User: My target is an uncharacterized 23.6 kDa protein from Bacillus thuringiensis: MTNTIDFKHVEKNARIRDFENEKEKFKQDHNGINQEEVNQAMQVLSKATGGKEIFIGTKRSPQSKVKFAQFIQDNWDYALENAFFTDEEMLFLLRIQRFLQFKSNCIVNDIHSRNALPMSQKQIADRLKTDKSKISRIVNSLVQKGVIVKANGHKPEGVKARTYALFINPNIIYSGERDNVETTLKALFMNSKSLFKKFPIALF

The starting minibinder is: MTKEEIQEEIKEYLRAIAEEQGADLDDRDLKFLAVAVYLLVRSGAGIDFDNPDFKLVAIVVDPNKPEPQVLEVTVNQLKELRQFVLENE

Here is the predicted structure of the unmutated complex.
Amino acid sequence: MTNTIDFKHVEKNARIRDFENEKEKFKQDHNGINQEEVNQAMQVLSKATGGKEIFIGTKRSPQSKVKFAQFIQDNWDYALENAFFTDEEMLFLLRIQRFLQFKSNCIVNDIHSRNALPMSQKQIADRLKTDKSKISRIVNSLVQKGVIVKANGHKPEGVKARTYALFINPNIIYSGERDNVETTLKALFMNSKSLFKKFPIALF
Amino acid sequence: MTKEEIQEEIKEYLRAIAEEQGADLDDRDLKFLAVAVYLLVRSGAGIDFDNPDFKLVAIVVDPNKPEPQVLEVTVNQLKELRQFVLENE
Repeated sequence: MTNTIDFKHVEKNARIRDFENEKEKFKQDHNGINQEEVNQAMQVLSKATGGKEIFIGTKRSPQSKVKFAQFIQDNWDYALENAFFTDEEMLFLLRIQRFLQFKSNCIVNDIHSRNALPMSQKQIADRLKTDKSKISRIVNSLVQKGVIVKANGHKPEGVKARTYALFINPNIIYSGERDNVETTLKALFMNSKSLFKKFPIALF
Repeated sequence: MTKEEIQEEIKEYLRAIAEEQGADLDDRDLKFLAVAVYLLVRSGAGIDFDNPDFKLVAIVVDPNKPEPQVLEVTVNQLKELRQFVLENE
């Protein structure tokens, strides 16, 4: 199942409405409190929601739905200010984000398929029309930065075995519900948490 | 032009598009989008320049705003940006 955004009635409207309802409920519950205490509490609620989300996608026809993964703005501001990524690494991330499977954040061949398979680095290179050795170098660099984890992938029923799968750190790009990062994905990146301590937003 | 100067010009181009479309995007939103657009148009990657219906779509969800903000960049605008980037790099 894929995170596909429908501008008319979809996830974005529900998320905004929920946030507005939380703010209004908090104000109602604390009607007798001075303004400084209200402002402090609102700051706590804002921190809990984790800042702005940016989604970038493409639309190929008027009827097609846009396919998105989310970029955490505050984390990308930090990354840009500190030259955390090379241009090649940023371009790679921008190009593979449409292949991120919903919730798992695995780079897969078909995000719309129930039987999606993790892509090998050769398959990624073919899809991006880029030399495999260049893809391998970029992936290895991102592994060292804690942005990618290589792991034995999820093996859907009836599919051929594969040697490993590539997962993206949800603090950089995430295809899923930001308040509900799956335990398996968190576990994959627990050894990388110290590499991301300076990043302002932690989804887990 | 330097990469930074090119990205700054792209940022202002995107600001003009956002203003025309009624999208309320701040400088930090546009800075990130300018870097992304720069990389995408410079490489041509993932852009179907032969498809007149093709668009790049950005959505910014700010928890302090009542609605998400949407920016659409048409294929013709992407062509203009690509020409600008390639002519000035």

Where does it sit?

Reply: The binder's first strand pairs with a target strand spanning Glu53 to Lys59. Its second helix covers a hydrophobic patch including target Ile54, Trp76, Met90 and Leu94. All structures and outcomes here are computed, not measured.

User: Taking that binder as the baseline, what does mutating its glutamate 67 to isoleucine do?

Reply: Predicted affinity falls sharply. This loop residue has no stable target contact, yet the variant cannot be placed reliably. The contacts don't explain why.

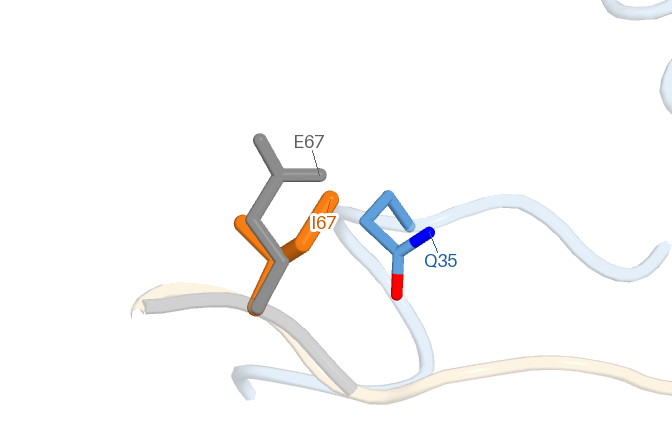
Glutamate 67 to isoleucine near target Gln35, with the old side chain gray, the new one orange and the target blue. In every panel, a dashed line is a polar contact in that particular model; the text follows the consensus of the predictions, so the two can differ.

User: Valine 70 to phenylalanine?

Reply: It scores far below the baseline. Val70, in the second strand, has no lasting partner, whereas the ring reaches target Lys8, Glu11 and Lys12. The binder shifts, perhaps to fit the bulk, and loses packing against target Pro62.

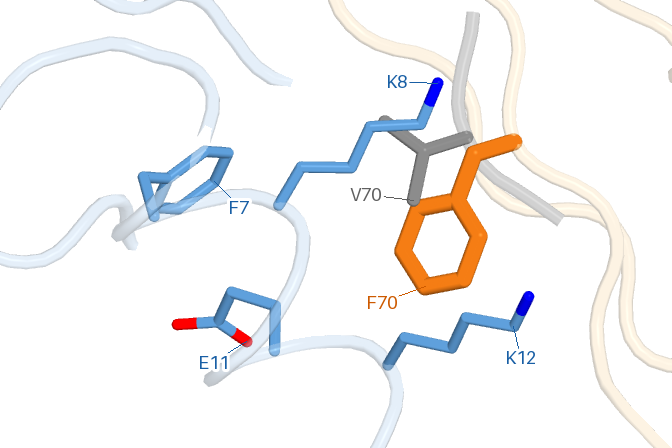
Valine 70 to phenylalanine, with target Phe7, Lys8, Glu11 and Lys12.

User: Lysine 31 to tyrosine with lysine 65 to leucine?

Reply: Predicted binding is greatly reduced. Lys31, in the second helix, only grazes target Glu81, and loop residue Lys65 makes no steady contact. No dependable complex emerges, and neither mutation can be singled out.

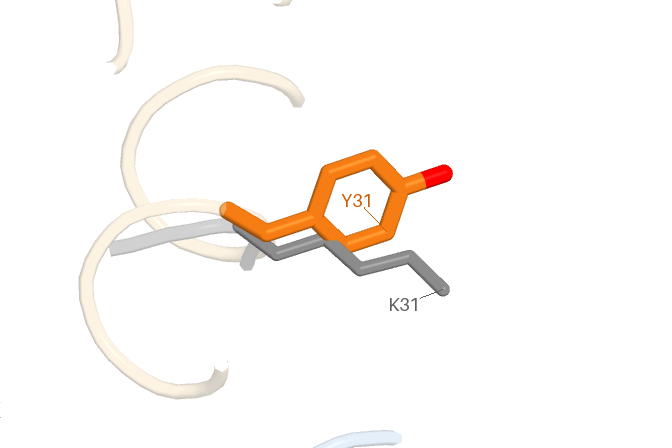
Lysine 31 to tyrosine, with no target residue close enough to draw.

User: Alanine 45 to glycine?

Reply: This is predicted to be deleterious. The loop alanine rests against target Arg95, while glycine hardly reaches it and the binder moves. Losing the methyl group probably costs packing and loosens the loop.

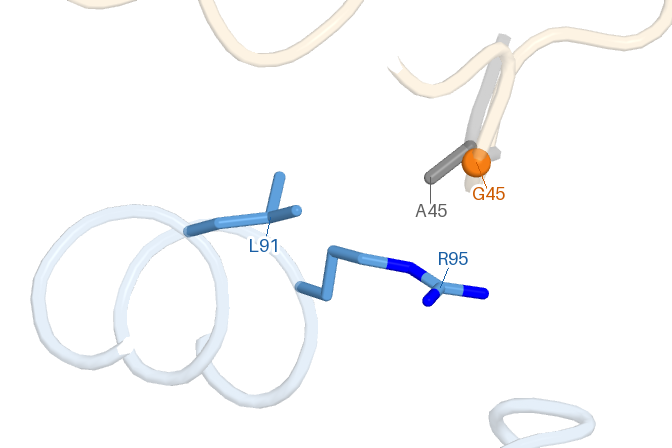
Alanine 45 to glycine, with target Leu91 and Arg95.

User: Alanine 45 to glutamate?

Reply: Predicted affinity rises, and this variant becomes the baseline. As the pose adjusts, glutamate keeps the packing against target Arg95 and adds a salt bridge to it, suggesting that complementary charge helps here.

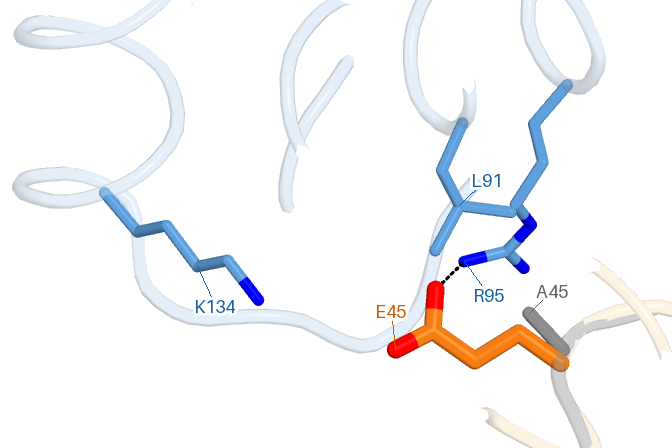
Alanine 45 to glutamate, with target Leu91, Arg95 and Lys134.

User: Glutamate 45 to lysine?

Reply: That scores below the new baseline. Lysine still lies against target Arg95, but the salt bridge gives way to neighboring positive charges, which likely repel. Binder Arg42 and Asp48 also lose their bridges to target Asp87 and Arg60.

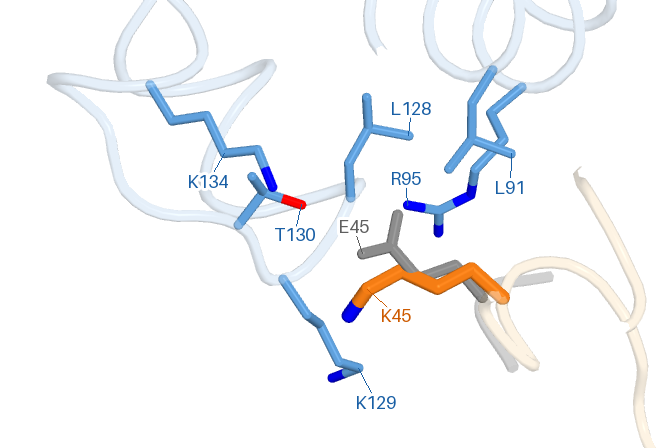
Glutamate 45 to lysine, with target residues including Leu91, Arg95 and Lys134.

User: Glutamate 45 to alanine with lysine 55 to serine?

Reply: Predicted affinity falls steeply. Alanine touches target Arg95 but cannot form the salt bridge. In the first strand, serine preserves lysine's backbone hydrogen bond to target Lys59. The drop exceeds the earlier gain at position 45, so serine may contribute, though no variant isolates it.

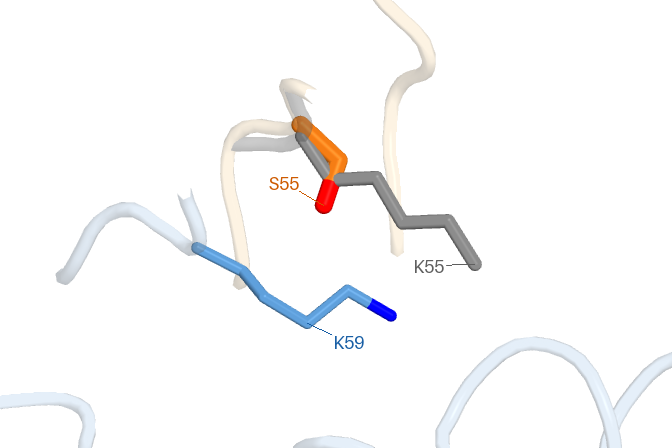
Lysine 55 to serine, with target Lys59.

User: Phenylalanine 32 to valine with alanine 36 to tyrosine?

Reply: The pair is predicted to be strongly deleterious. In the baseline's second helix, Phe32 nestles among target Ile54, Ile56, Phe71 and Trp76, and Ala36 meets target Leu94. The variant has no trustworthy placement. Valine may leave a cavity, tyrosine may crowd the interface, or both.

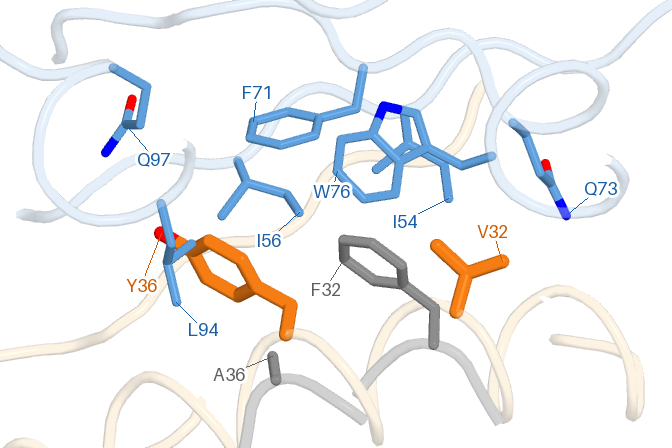
Phenylalanine 32 to valine and alanine 36 to tyrosine, with target residues including Ile54, Phe71, Trp76 and Leu94.

User: Glycine 46 to aspartate with glutamate 67 to leucine?

Reply: Predicted binding is improved, and both loop mutations join Glu45 in the baseline. Glycine only brushes target Thr58 and Arg95, whereas aspartate forms salt bridges with target Arg95 and Arg98 in a shifted pose. Position 67 still lacks a stable partner. The bridges are a plausible cause, but the two mutations' effects cannot be separated.

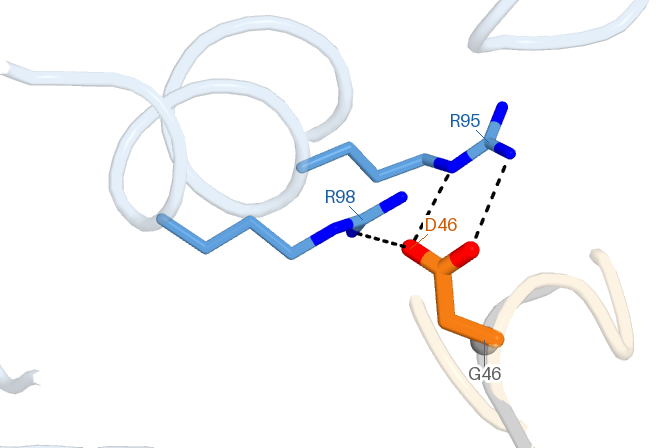
Glycine 46 to aspartate, with target Arg95 and Arg98.

User: Valine 57 to methionine with valine 61 to lysine?

Reply: Predicted binding is essentially unchanged, so the baseline stays. These first-strand positions lose packing, 57 against target Phe68 and 61 against target Leu45 and Phe55, and binder Glu45 loses its salt bridge. Their backbone hydrogen bonds to target Gly57 and Glu53 persist, which, with new contacts elsewhere, may explain the tolerance.

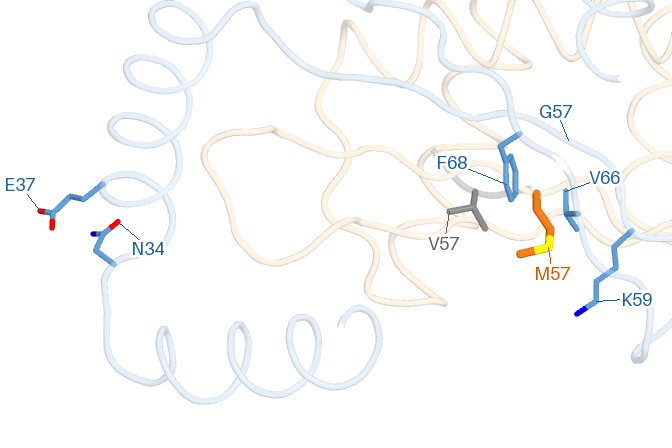
Valine 57 to methionine, with target residues including Gly57, Lys59 and Phe68.

User: Aspartate 29 to glutamine?

Reply: It scores slightly above the baseline and is carried forward. This second-helix residue gives up a salt bridge with target Lys52, keeps its hydrogen bond to target Gln73 and now packs against that residue too. The longer, neutral side chain may fit a little better.

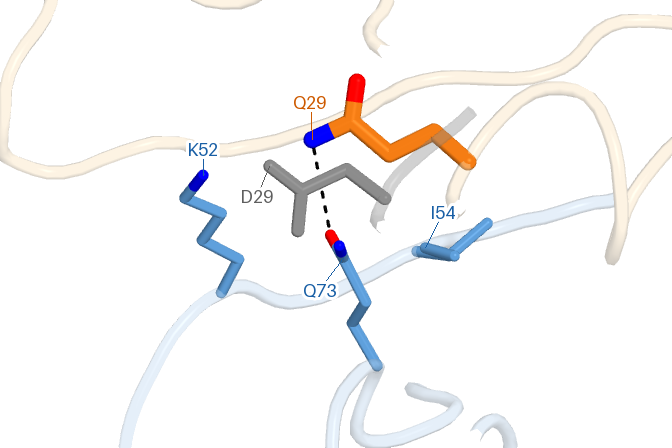
Aspartate 29 to glutamine, with target Lys52, Ile54 and Gln73.

User: Aspartate 62 to glutamine with valine 70 to threonine?

Reply: Predicted affinity falls a long way. Loop position 62 trades its packing and salt bridge with target Lys52 for a backbone hydrogen bond to target Gln43, while Thr70 newly meets target Phe19 and the binder repositions. The lost charge pair may matter, but so may position 70.

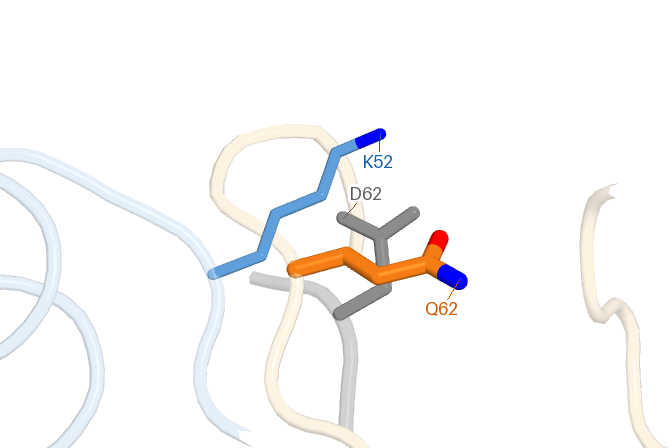
Aspartate 62 to glutamine, with target Lys52.

User: Isoleucine 59 to tryptophan?

Reply: Predicted binding is reduced. This first-strand position keeps its backbone hydrogen bond and packing with target Phe55, but exchanges target Val10 and Phe68 for Val38 and Met42. The pose changes, suggesting that the ring is too large for isoleucine's space.

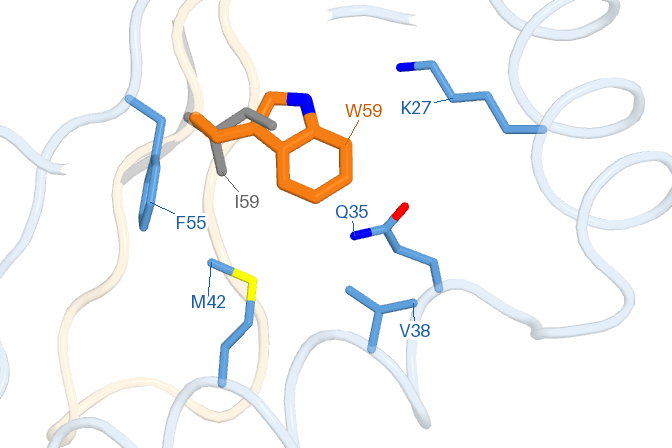
Isoleucine 59 to tryptophan, with target residues including Val38, Met42 and Phe55.

User: Leucine 56 to tyrosine with valine 57 to glutamine?

Reply: Together they are predicted to be neutral, and neither is kept. Tyrosine lies against target Ile56 as leucine does. Glutamine loses packing with target Lys59 and Phe68 but retains the backbone bond to target Gly57, again suggesting that strand pairing tolerates different side chains here.

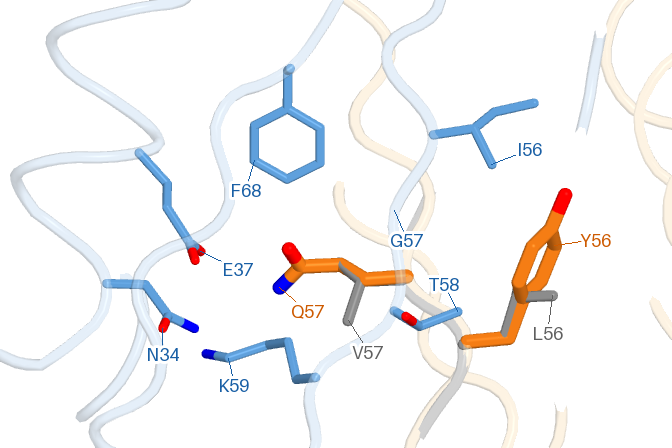
Leucine 56 to tyrosine and valine 57 to glutamine, with target residues including Ile56, Gly57, Lys59 and Phe68.

User: Which variant is best overall?

Reply: The one combining aspartate 29 to glutamine, alanine 45 to glutamate, glycine 46 to aspartate and glutamate 67 to leucine. It scores far above the start, with a confidently predicted interface: MTKEEIQEEIKEYLRAIAEEQGADLDDRQLKFLAVAVYLLVRSGEDIDFDNPDFKLVAIVVDPNKPLPQVLEVTVNQLKELRQFVLENE

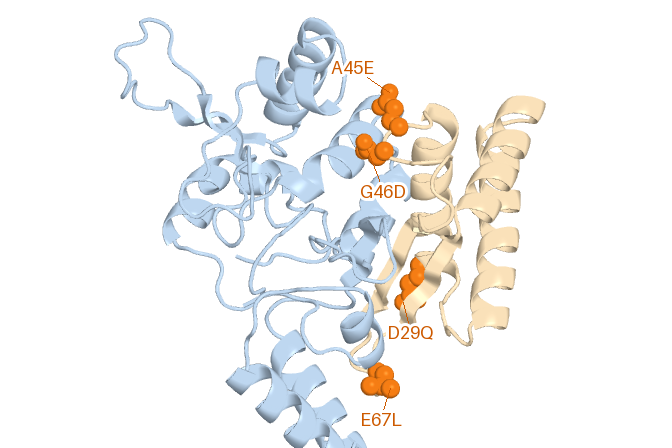
The final complex, with the target pale blue, the binder pale orange and the mutated side chains as orange spheres.

User: What does this target want from a binder?

Reply: The predictions favor a hydrophobic helix face, with binder Phe32, Val35, a small Ala36 and Leu39 covering the patch around target Trp76, Met90 and Leu94. Beside it, binder positions 55, 57, 59 and 61 pair with the target strand through their backbones. Positions 56, 57 and 61 tolerate the paired substitutions tried, while 59 prefers isoleucine to tryptophan.

Around that core, they favor acidic residues facing target Arg95 and Arg98, most clearly binder Glu45 and probably Asp46. Glutamine has a slight edge at 29, and binder Asp62 seems worth keeping opposite target Lys52.

They disfavor lysine or glycine at 45, phenylalanine at 70, and shrinking 32 while enlarging 36. Positions without steady contacts also need care, as isoleucine at 67 and the paired mutations at 31 and 65 show.